Biochemist: The target is a bacterial GYD domain protein, and its site is a mostly helical surface with adjoining loops.

Target sequence: MSKYLFKSRLAPEGLKGLLSEGATARREAVERMVEGLGGRVESMYWAFGDDDVYVTAELPGNTSAAAMGMVVSSVGGVRTSTVVLLSADEIDEAARQKVQYRAPGA

Starting antibody Fv: VH: QVQLVQSGAEVKKPGASVKVSCKGSGYTFTEFAMHWVRQAPGQRLEWIGEIIPNIDKIRYNQKFKGRVTLTVDISASTAYMELSSLRSEDTAVYYCARNMLGVFGAAIWGQGTLVTVSS VL: DVVMTQSPLSLPVTPGEPASISCRSSQSFSDKLEGLFINWYLQKPGQSPQLLIYGASNRASGVPDRFSGSGSGTDFTLKISRVEAEDVGVYYCMQALHVPNTFGQGTKVEIK

Modelled complex:
């Protein structure tokens, strides 16, 4: 299981839907979608700045995360971007990788 | 090819239990929810529950809670539905069904398993 | 439980003619996102159900253009623009959002 952050921006139609059905119903729908892809919602919050909705979820991998983003984007009124999230242990493992690089002019 | 192949028909007496298997092939078994649905003769389709192997999460239709158990054997790519304390009203065709990407709920269905409960 | 109510329950049709099946839910699916959880199935005689329409309006792979779905809120419709003999069977609407997932009563389509 890998962890992902989905950031979504609601168009006016999406915002009207949220006001009409409520945030609790929207969270339920997102949970059902993520579970249908073999994953689990970790957190979901609404924010009214550059993006309107932030969802963190565990999913089997990149294909599942892409499917989530594509399905949500396909209904219109929502634009979604996906960020792969790494744990501290994964970052420590990356730091132990031996990558050789020489800066230009060195 | 994605396929769901179910175990064969069963004849049971009232009060017994039945365990129906559903073997999935052609996909990564743990990445999709497995649903169970039944259809009594002349009746509508009735959702029994779902199991999500990756997170070991199970949801039951409350009508069956206490009598139905959903399990999986990940190494065998097989889901199981066990129904206990059988009654004549439990006579039905039992289906397993998987969702698919972009489709929520049952999308790909097994062939069905007839369970007959008769005294 | 969310009740899905189909109309009509029996639909005799003449080949080549259009057909329309209505499905009404006891709870609203008025958000486009919630509409992703409305599916339609065909169960041909002696067969397992097969997916026709998902997300209220999307045709499943291999489903002919003559099938279309629409609707929002509490009202959903399946249309067959020109019924063919192979379209006989029982059609079910279904919602996959709420637990338990629920099916309509079924609409039996037959050639008259």
């Amino acid at each position: 299981m890998s962890k992902y952050l989905f950031k979504s921006r609601l168009a006016p139609e999406g915002l009207k839907g949220l006001l009409s059905e409520g945030a609790t119903a929207r969270r339920e729908a997102v949970e059902r979608m993520v579970e249908g892809l073999g994953g689990r919602v970790e957190s979901m919050y609404w924010a009214f700045g550059d993006d309107d909705v932030y969802v963190t979820a565990e999913l089997p991998g990149n294909t599942s995360a892409a499917a989530m983003g594509m399905v949500v984007s396909s209904v219109g009124g929502v634009r979604t971007s996906t960020v792969v999230l790494l744990s501290a242990d994964e970052i420590d493992e990356a730091a132990r990788q031996k990558v050789q690089y020489r800066a230009p002019g060195a | 090819q994605v396929q769901l192949v179910q175990s064969g028909a069963e004849v049971k007496k009232p009060g017994a239990s039945v365990k129906v298997s559903c073997k999935g092939s052609g996909y990564t078994f743990t990445e999709f929810a497995m649903h169970w649905v039944r259809q009594a003769p002349g009746q509508r389709l009735e959702w029994i529950g779902e199991i999500i192997p990756n997170i070991d999460k199970i949801r039951y239709n409350q009508k069956f809670k206490g009598r139905v158990t959903l399990t999986v054997d990940i190494s065998a790519s097989t889901a199981y539905m066990e129904l206990s304390s059988l009654r004549s009203e439990d006579t039905a065709v039992y289906y397993c069904a998987r969702n698919m990407l972009g489709v929520f709920g049952a999308a790909i269905w097994g062939q069905g398993t007839l369970v007959t409960v008769s005294s | 439980d969310v009740v899905m109510t189909q109309s009509p329950l029996s639909l005799p049709v003449t080949p080549g003619e259009p057909a329309s099946i209505s499905c009404r839910s006891s709870q609203s699916f008025s958000d486009k996102l919630e509409g992703l959880f409305i599916n339609w199935y065909l169960q041909k005689p002696g067969q397992s159900p097969q997916l026709l329409i998902y997300g209220a309006s999307n045709r499943a792979s291999g489903v002919p253009d003559r099938f279309s779905g629409s609707g929002s809120g509490t009202d959903f419709t399946l249309k067959i623009s020109r019924v063919e003999a192979e379209d006989v069977g029982v059609y079910y609407c279904m919602q996959a959002l709420h637990v338990p997932n629920t099916f309509g009563q079924g609409t039996k389509v037959e050639i008259k």

Structural biologist: All structures and binding outcomes here are computational estimates, with nothing measured. Numbering runs sequentially along each chain.

Biochemist: Heavy Ile52 rests against target Glu35. Is binding lost with Ile52 to Gly?

Structural biologist: Yes, predicted binding declines sharply. No reliable pose emerges, perhaps because glycine removes a supporting side chain and loosens the loop.

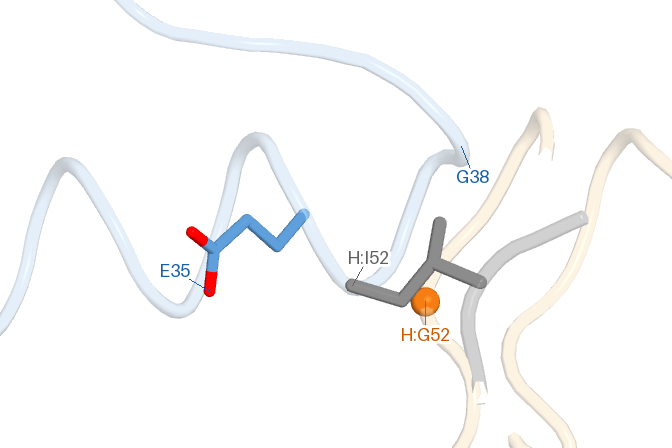
Heavy Ile52 (gray) to Gly (orange), overlaid on the earlier pose, with target Glu35 and Gly38 (blue). Each close-up shows one of several predicted models, with close polar atoms joined by dashes; the text goes by what most predictions agree on, which may be fewer bonds.

Biochemist: Heavy Asn99 touches target Gly36 and hydrogen-bonds to its backbone. Does Asn99 to Ser improve the fit?

Structural biologist: No, modelled binding is about unchanged. Serine keeps the hydrogen bond, which may suffice. Asn99 stays.

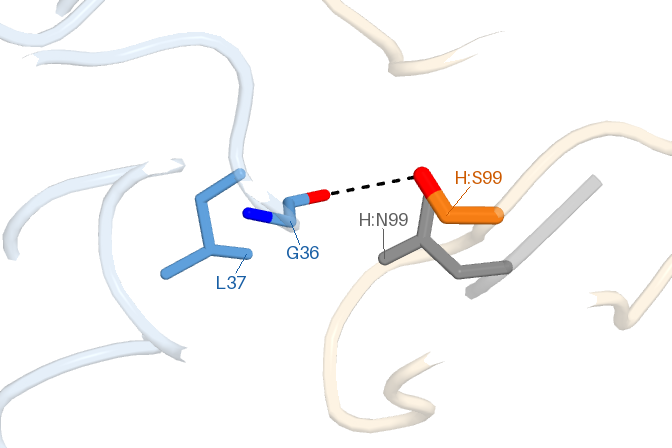
Heavy Asn99 to Ser, beside target Gly36 and Leu37.

Biochemist: Heavy Glu31 meets target Pro60, and heavy Gly102 grazes target Val71. Verdict on Glu31 to Tyr with Gly102 to Met?

Structural biologist: Predicted to be beneficial, making this the best design so far. Tyr31 still meets Pro60, while Met102 settles against Val71, plausibly burying more nonpolar surface. Heavy Ala33 gains a backbone hydrogen bond to target Gly36, and heavy Asn54 loses its bond to target Gly38. This mutant cannot separate the two edits.

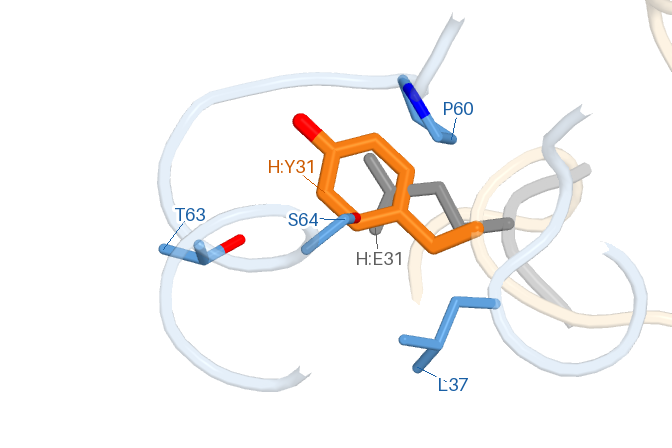
Heavy Glu31 to Tyr, near target Leu37 and Pro60.

Biochemist: Heavy Lys57 forms a salt bridge with target Glu35, and heavy Phe104 contacts target Met33 and Val71. Evaluate Lys57 to Tyr with Phe104 to Val: better, worse or equivalent?

Structural biologist: A far worse predicted binder, with no dependable pose. Losing either the charge pair or the ring's hydrophobic bulk could be responsible.

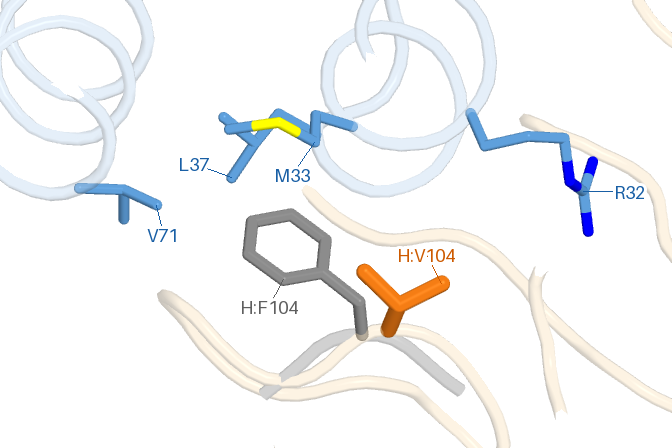
Heavy Phe104 to Val, overlaid on the earlier pose, with target Met33 and Val71.

Biochemist: Heavy Tyr31 touches target Pro60, and light Leu33 lies against target Arg26 and Met33. Does Tyr31 to Phe with Leu33 to Ser weaken or strengthen binding?

Structural biologist: It greatly weakens computed binding and leaves the pose uncertain. Small, polar serine may cover the methionine poorly, though tyrosine's lost hydroxyl could also matter.

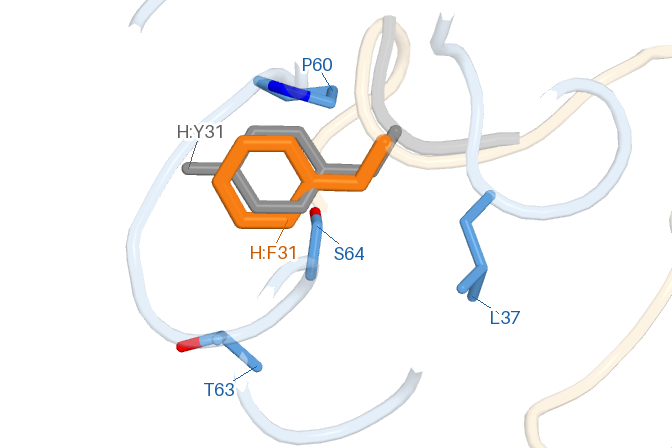
Heavy Tyr31 to Phe, near target Pro60 and Thr63.

Biochemist: Heavy Glu50 pairs with target Arg32, close to target Glu35, and heavy Ile55 touches target Arg40. Is binding lost with Glu50 to Asp and Ile55 to Trp?

Structural biologist: Yes, expected binding falls steeply, without a trustworthy pose. Aspartate may be too short for the salt bridge, or tryptophan too bulky.

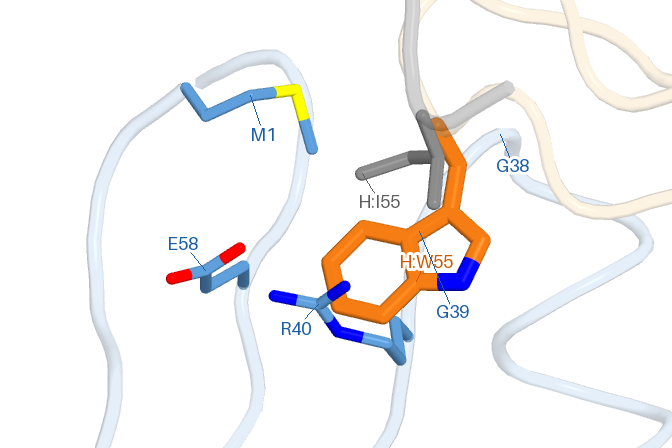
Heavy Ile55 to Trp, overlaid on the earlier pose, with target Gly39 and Arg40.

Biochemist: Heavy Tyr31 sits on target Pro60, and heavy Ala33 shares a backbone hydrogen bond with target Gly36. Does Tyr31 to Thr with Ala33 to Ser improve complementarity?

Structural biologist: No, predicted binding worsens. Thr31 only brushes the target, and Ser33 loses steady contact. Heavy Asn54 and Ile55 gain hydrogen bonds, apparently without compensating.

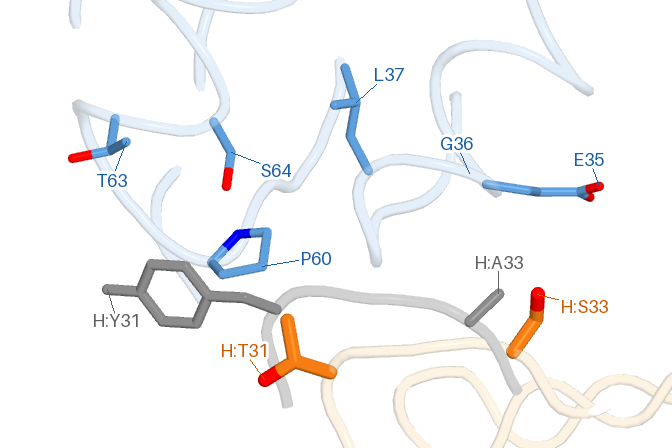
Heavy Tyr31 to Thr and Ala33 to Ser, with target Gly36 and Pro60.

Biochemist: Heavy Phe104 covers target Met33 and Val71, and light Asp31 forms a salt bridge with target Arg26. Verdict on Phe104 to Leu with Asp31 to Ile?

Structural biologist: Strongly detrimental in the prediction, with no convincing pose. Leucine may not fill the ring's space, or branched isoleucine may strain the light-chain loop.

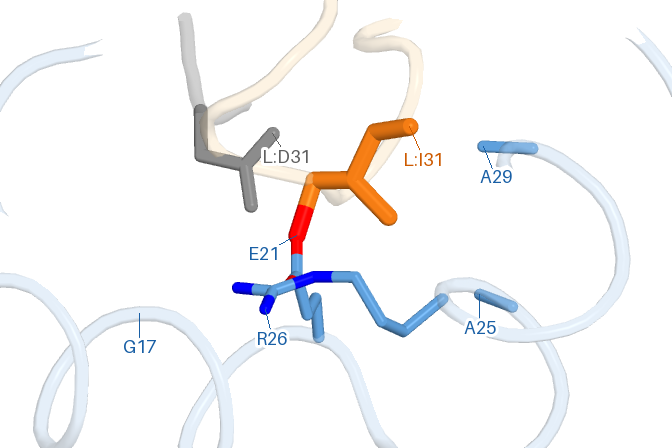
Light Asp31 to Ile, near target Glu21 and Arg26.

Biochemist: Heavy Met102 contacts target Val71, and light Asn101 skims target Arg32. Is Met102 to Ile with Asn101 to Asp better, worse or equivalent?

Structural biologist: Equivalent as modelled, so neither is kept. Ile102 still reaches Val71, and Asp101 gains a salt bridge to Arg32. Light Leu97 loses its packing against that arginine, possibly offsetting the gain.

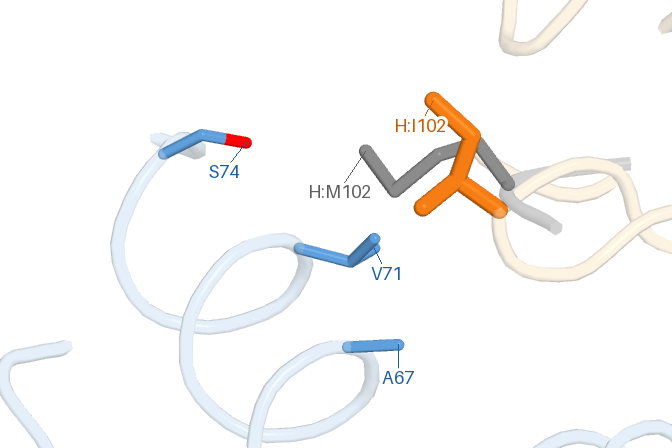
Heavy Met102 to Ile, beside target Ala67 and Val71.

Biochemist: Light Asp31 pairs with target Arg26. Does Asp31 to Gly weaken or strengthen binding?

Structural biologist: It strengthens predicted binding, giving the best design so far. The salt bridge goes, but light Lys32 gains a backbone hydrogen bond to target Glu21, and light Glu34 no longer sits near that like charge. Light Leu33 and Leu36 add contacts with target Ala29 and Met33, respectively. Glycine probably lets the loop settle more favorably.

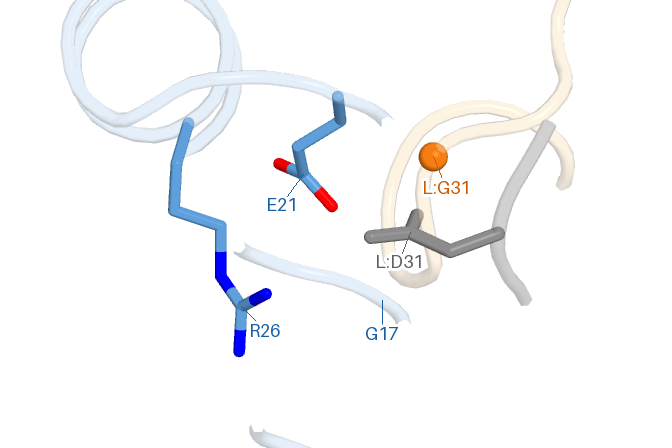
Light Asp31 to Gly, near target Glu21 and Arg26.

Biochemist: Heavy Tyr31 touches target Pro60, while heavy Arg59 pairs with target Glu35 and leans on target Arg32. Is binding lost with Tyr31 to Thr and Arg59 to Val?

Structural biologist: Yes, computed binding drops sharply. Thr31 still meets Pro60, but Val59 makes no stable contact, and heavy Ala33 loses its backbone bond. The missing salt bridge is a plausible cause, though threonine may contribute.

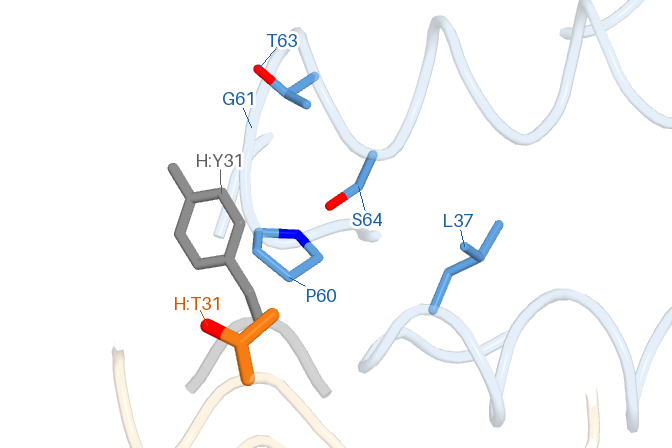
Heavy Tyr31 to Thr, near target Pro60 and Gly61.

Biochemist: Heavy Ile52 contacts target Glu35 and Gly38, and heavy Asn99 bonds to target Gly36. Does Ile52 to Arg with Asn99 to Ser improve the fit?

Structural biologist: No, predicted binding is far worse and the pose unresolved. Serine alone was tolerated earlier, so I suspect that long, charged arginine fits badly here.

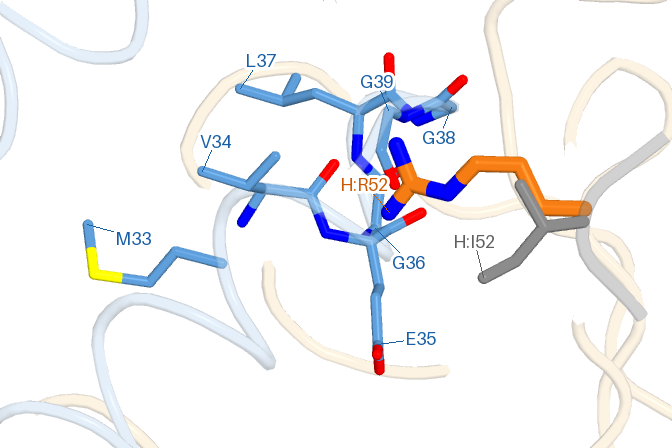
Heavy Ile52 to Arg, overlaid on the earlier pose, with target Glu35 and Gly38.

Biochemist: Heavy Ala33 bonds to target Gly36, and heavy Arg59 pairs with target Glu35. Verdict on Ala33 to Ser with Arg59 to Asp?

Structural biologist: Highly detrimental as modelled, with no reliable placement. Aspartate probably repels Glu35, although serine's effect is not isolated.

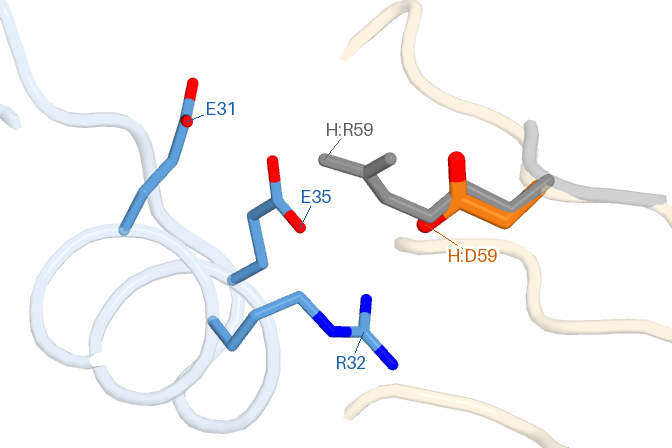
Heavy Arg59 to Asp, overlaid on the earlier pose, with target Arg32 and Glu35.

Biochemist: Heavy Leu101 touches target Ala67. Light Leu97 contacts target Ala29 and Arg32, its backbone bonding to the latter. Is Leu101 to Val with Leu97 to Phe better, worse or equivalent?

Structural biologist: A much worse predicted binder. Without a credible pose, I can only suggest that valine falls short or phenylalanine crowds the helix.

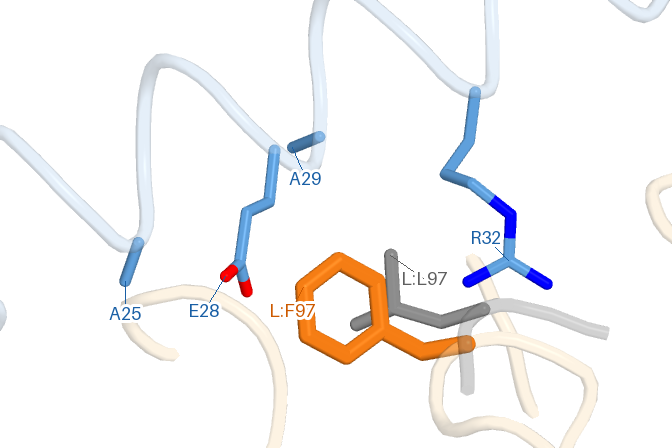
Light Leu97 to Phe, beside target Ala29 and Arg32.

Biochemist: Heavy Ile52 meets target Glu35 and Gly38, while heavy Met100 has no consistent contact. Does Ile52 to Val with Met100 to Gly weaken or strengthen binding?

Structural biologist: It strengthens computed binding, and both edits join the best design so far. Val52 keeps the same partners, and Gly100 just grazes target Leu37. These contacts don't explain the gain, and neither edit can be credited alone.

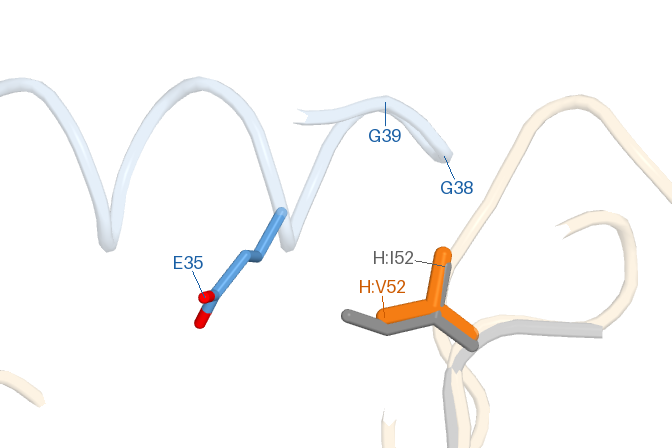
Heavy Ile52 to Val, beside target Glu35 and Gly38.

Biochemist: Heavy Met34 lacks steady contact, while light Lys32 touches target Val75 and bonds through its backbone to target Glu21. Is binding lost with Met34 to Leu and Lys32 to Phe?

Structural biologist: No, predicted binding is preserved, though neither edit is kept. Leu34 remains uninvolved. Phe32 adds target Arg26, Val72 and Val78, but light Leu33 loses Arg26, perhaps cancelling the benefit.

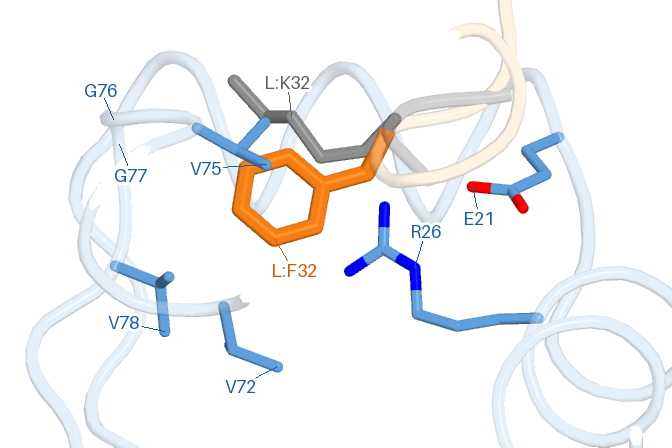
Light Lys32 to Phe, among target Arg26, Val72, Val75 and Val78.

Biochemist: Heavy Tyr31 rests on target Pro60. Does reverting Tyr31 to Glu improve complementarity?

Structural biologist: No, modelled binding is about unchanged, and tyrosine stays. Glutamate touches Pro60 too, which suggests that heavy Met102 supplied the earlier paired gain.

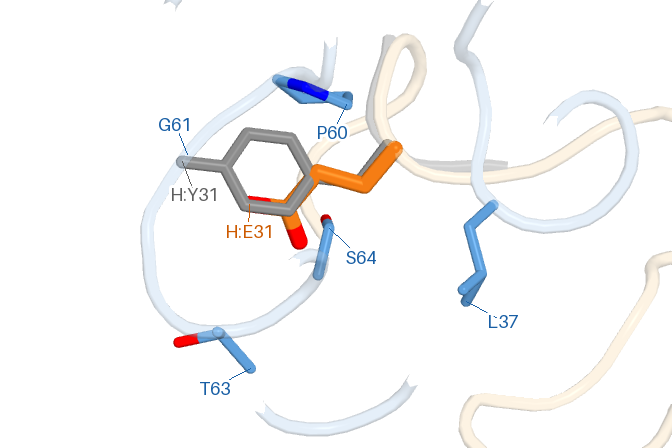
Heavy Tyr31 to Glu, near target Pro60 and Thr63.

Biochemist: Heavy Leu101 contacts target Thr63 and Ala67, and light Leu36 covers target Met33, Val71 and Val75. Verdict on Leu101 to Ile with Leu36 to Asp?

Structural biologist: Predicted to be detrimental. Ile101 makes only glancing contacts, and Asp36 loses both valines. A charge probably suits this hydrophobic patch poorly, though either edit could contribute.

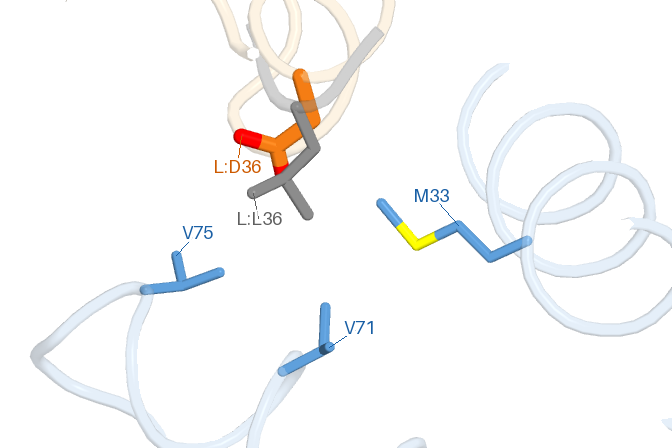
Light Leu36 to Asp, with target Met33, Val71 and Val75.

Biochemist: Which design is best overall?

Structural biologist: The one carrying heavy Glu31 to Tyr, Ile52 to Val, Met100 to Gly and Gly102 to Met, plus light Asp31 to Gly. Its predicted binding is far better than the starting design's, with moderate confidence in the interface.

Its sequence: VH: QVQLVQSGAEVKKPGASVKVSCKGSGYTFTYFAMHWVRQAPGQRLEWIGEIVPNIDKIRYNQKFKGRVTLTVDISASTAYMELSSLRSEDTAVYYCARNGLMVFGAAIWGQGTLVTVSS VL: DVVMTQSPLSLPVTPGEPASISCRSSQSFSGKLEGLFINWYLQKPGQSPQLLIYGASNRASGVPDRFSGSGSGTDFTLKISRVEAEDVGVYYCMQALHVPNTFGQGTKVEIK

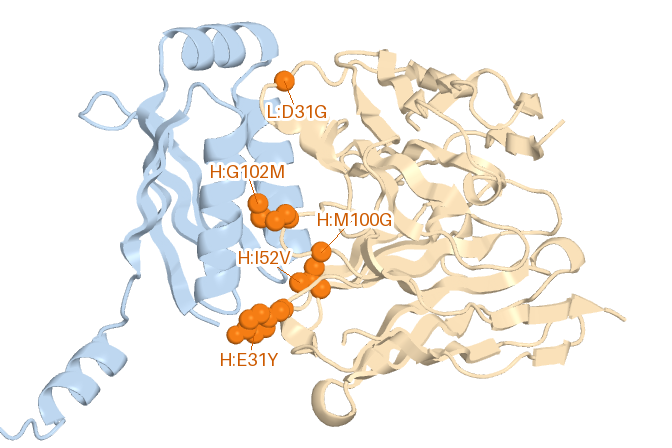
The final complex, with the target pale blue, the binder pale orange and changed side chains as orange spheres.

Biochemist: What does this target want from a binder?

Structural biologist: The predictions favor hydrophobic cover over target Met33, Ala67, Val71 and Val75, supplied by heavy Leu101, Met102 and Phe104 and light Leu33, Leu36 and Phe37. They favor opposite charges, with heavy Glu50 facing target Arg32 and heavy Arg59 facing target Glu35. Backbone hydrogen bonds also link heavy Ala33 to target Gly36, and light Ala96 and Leu97 to target Arg32.

Heavy position 52 appears to need a compact, branched side chain, and light position 31 does better with glycine than with its salt bridge. The predictions argue against shrinking the hydrophobic cover, making it polar or disrupting the two heavy-chain charge pairs, though that evidence comes from paired edits. Extra contacts alone do not guarantee better predicted binding.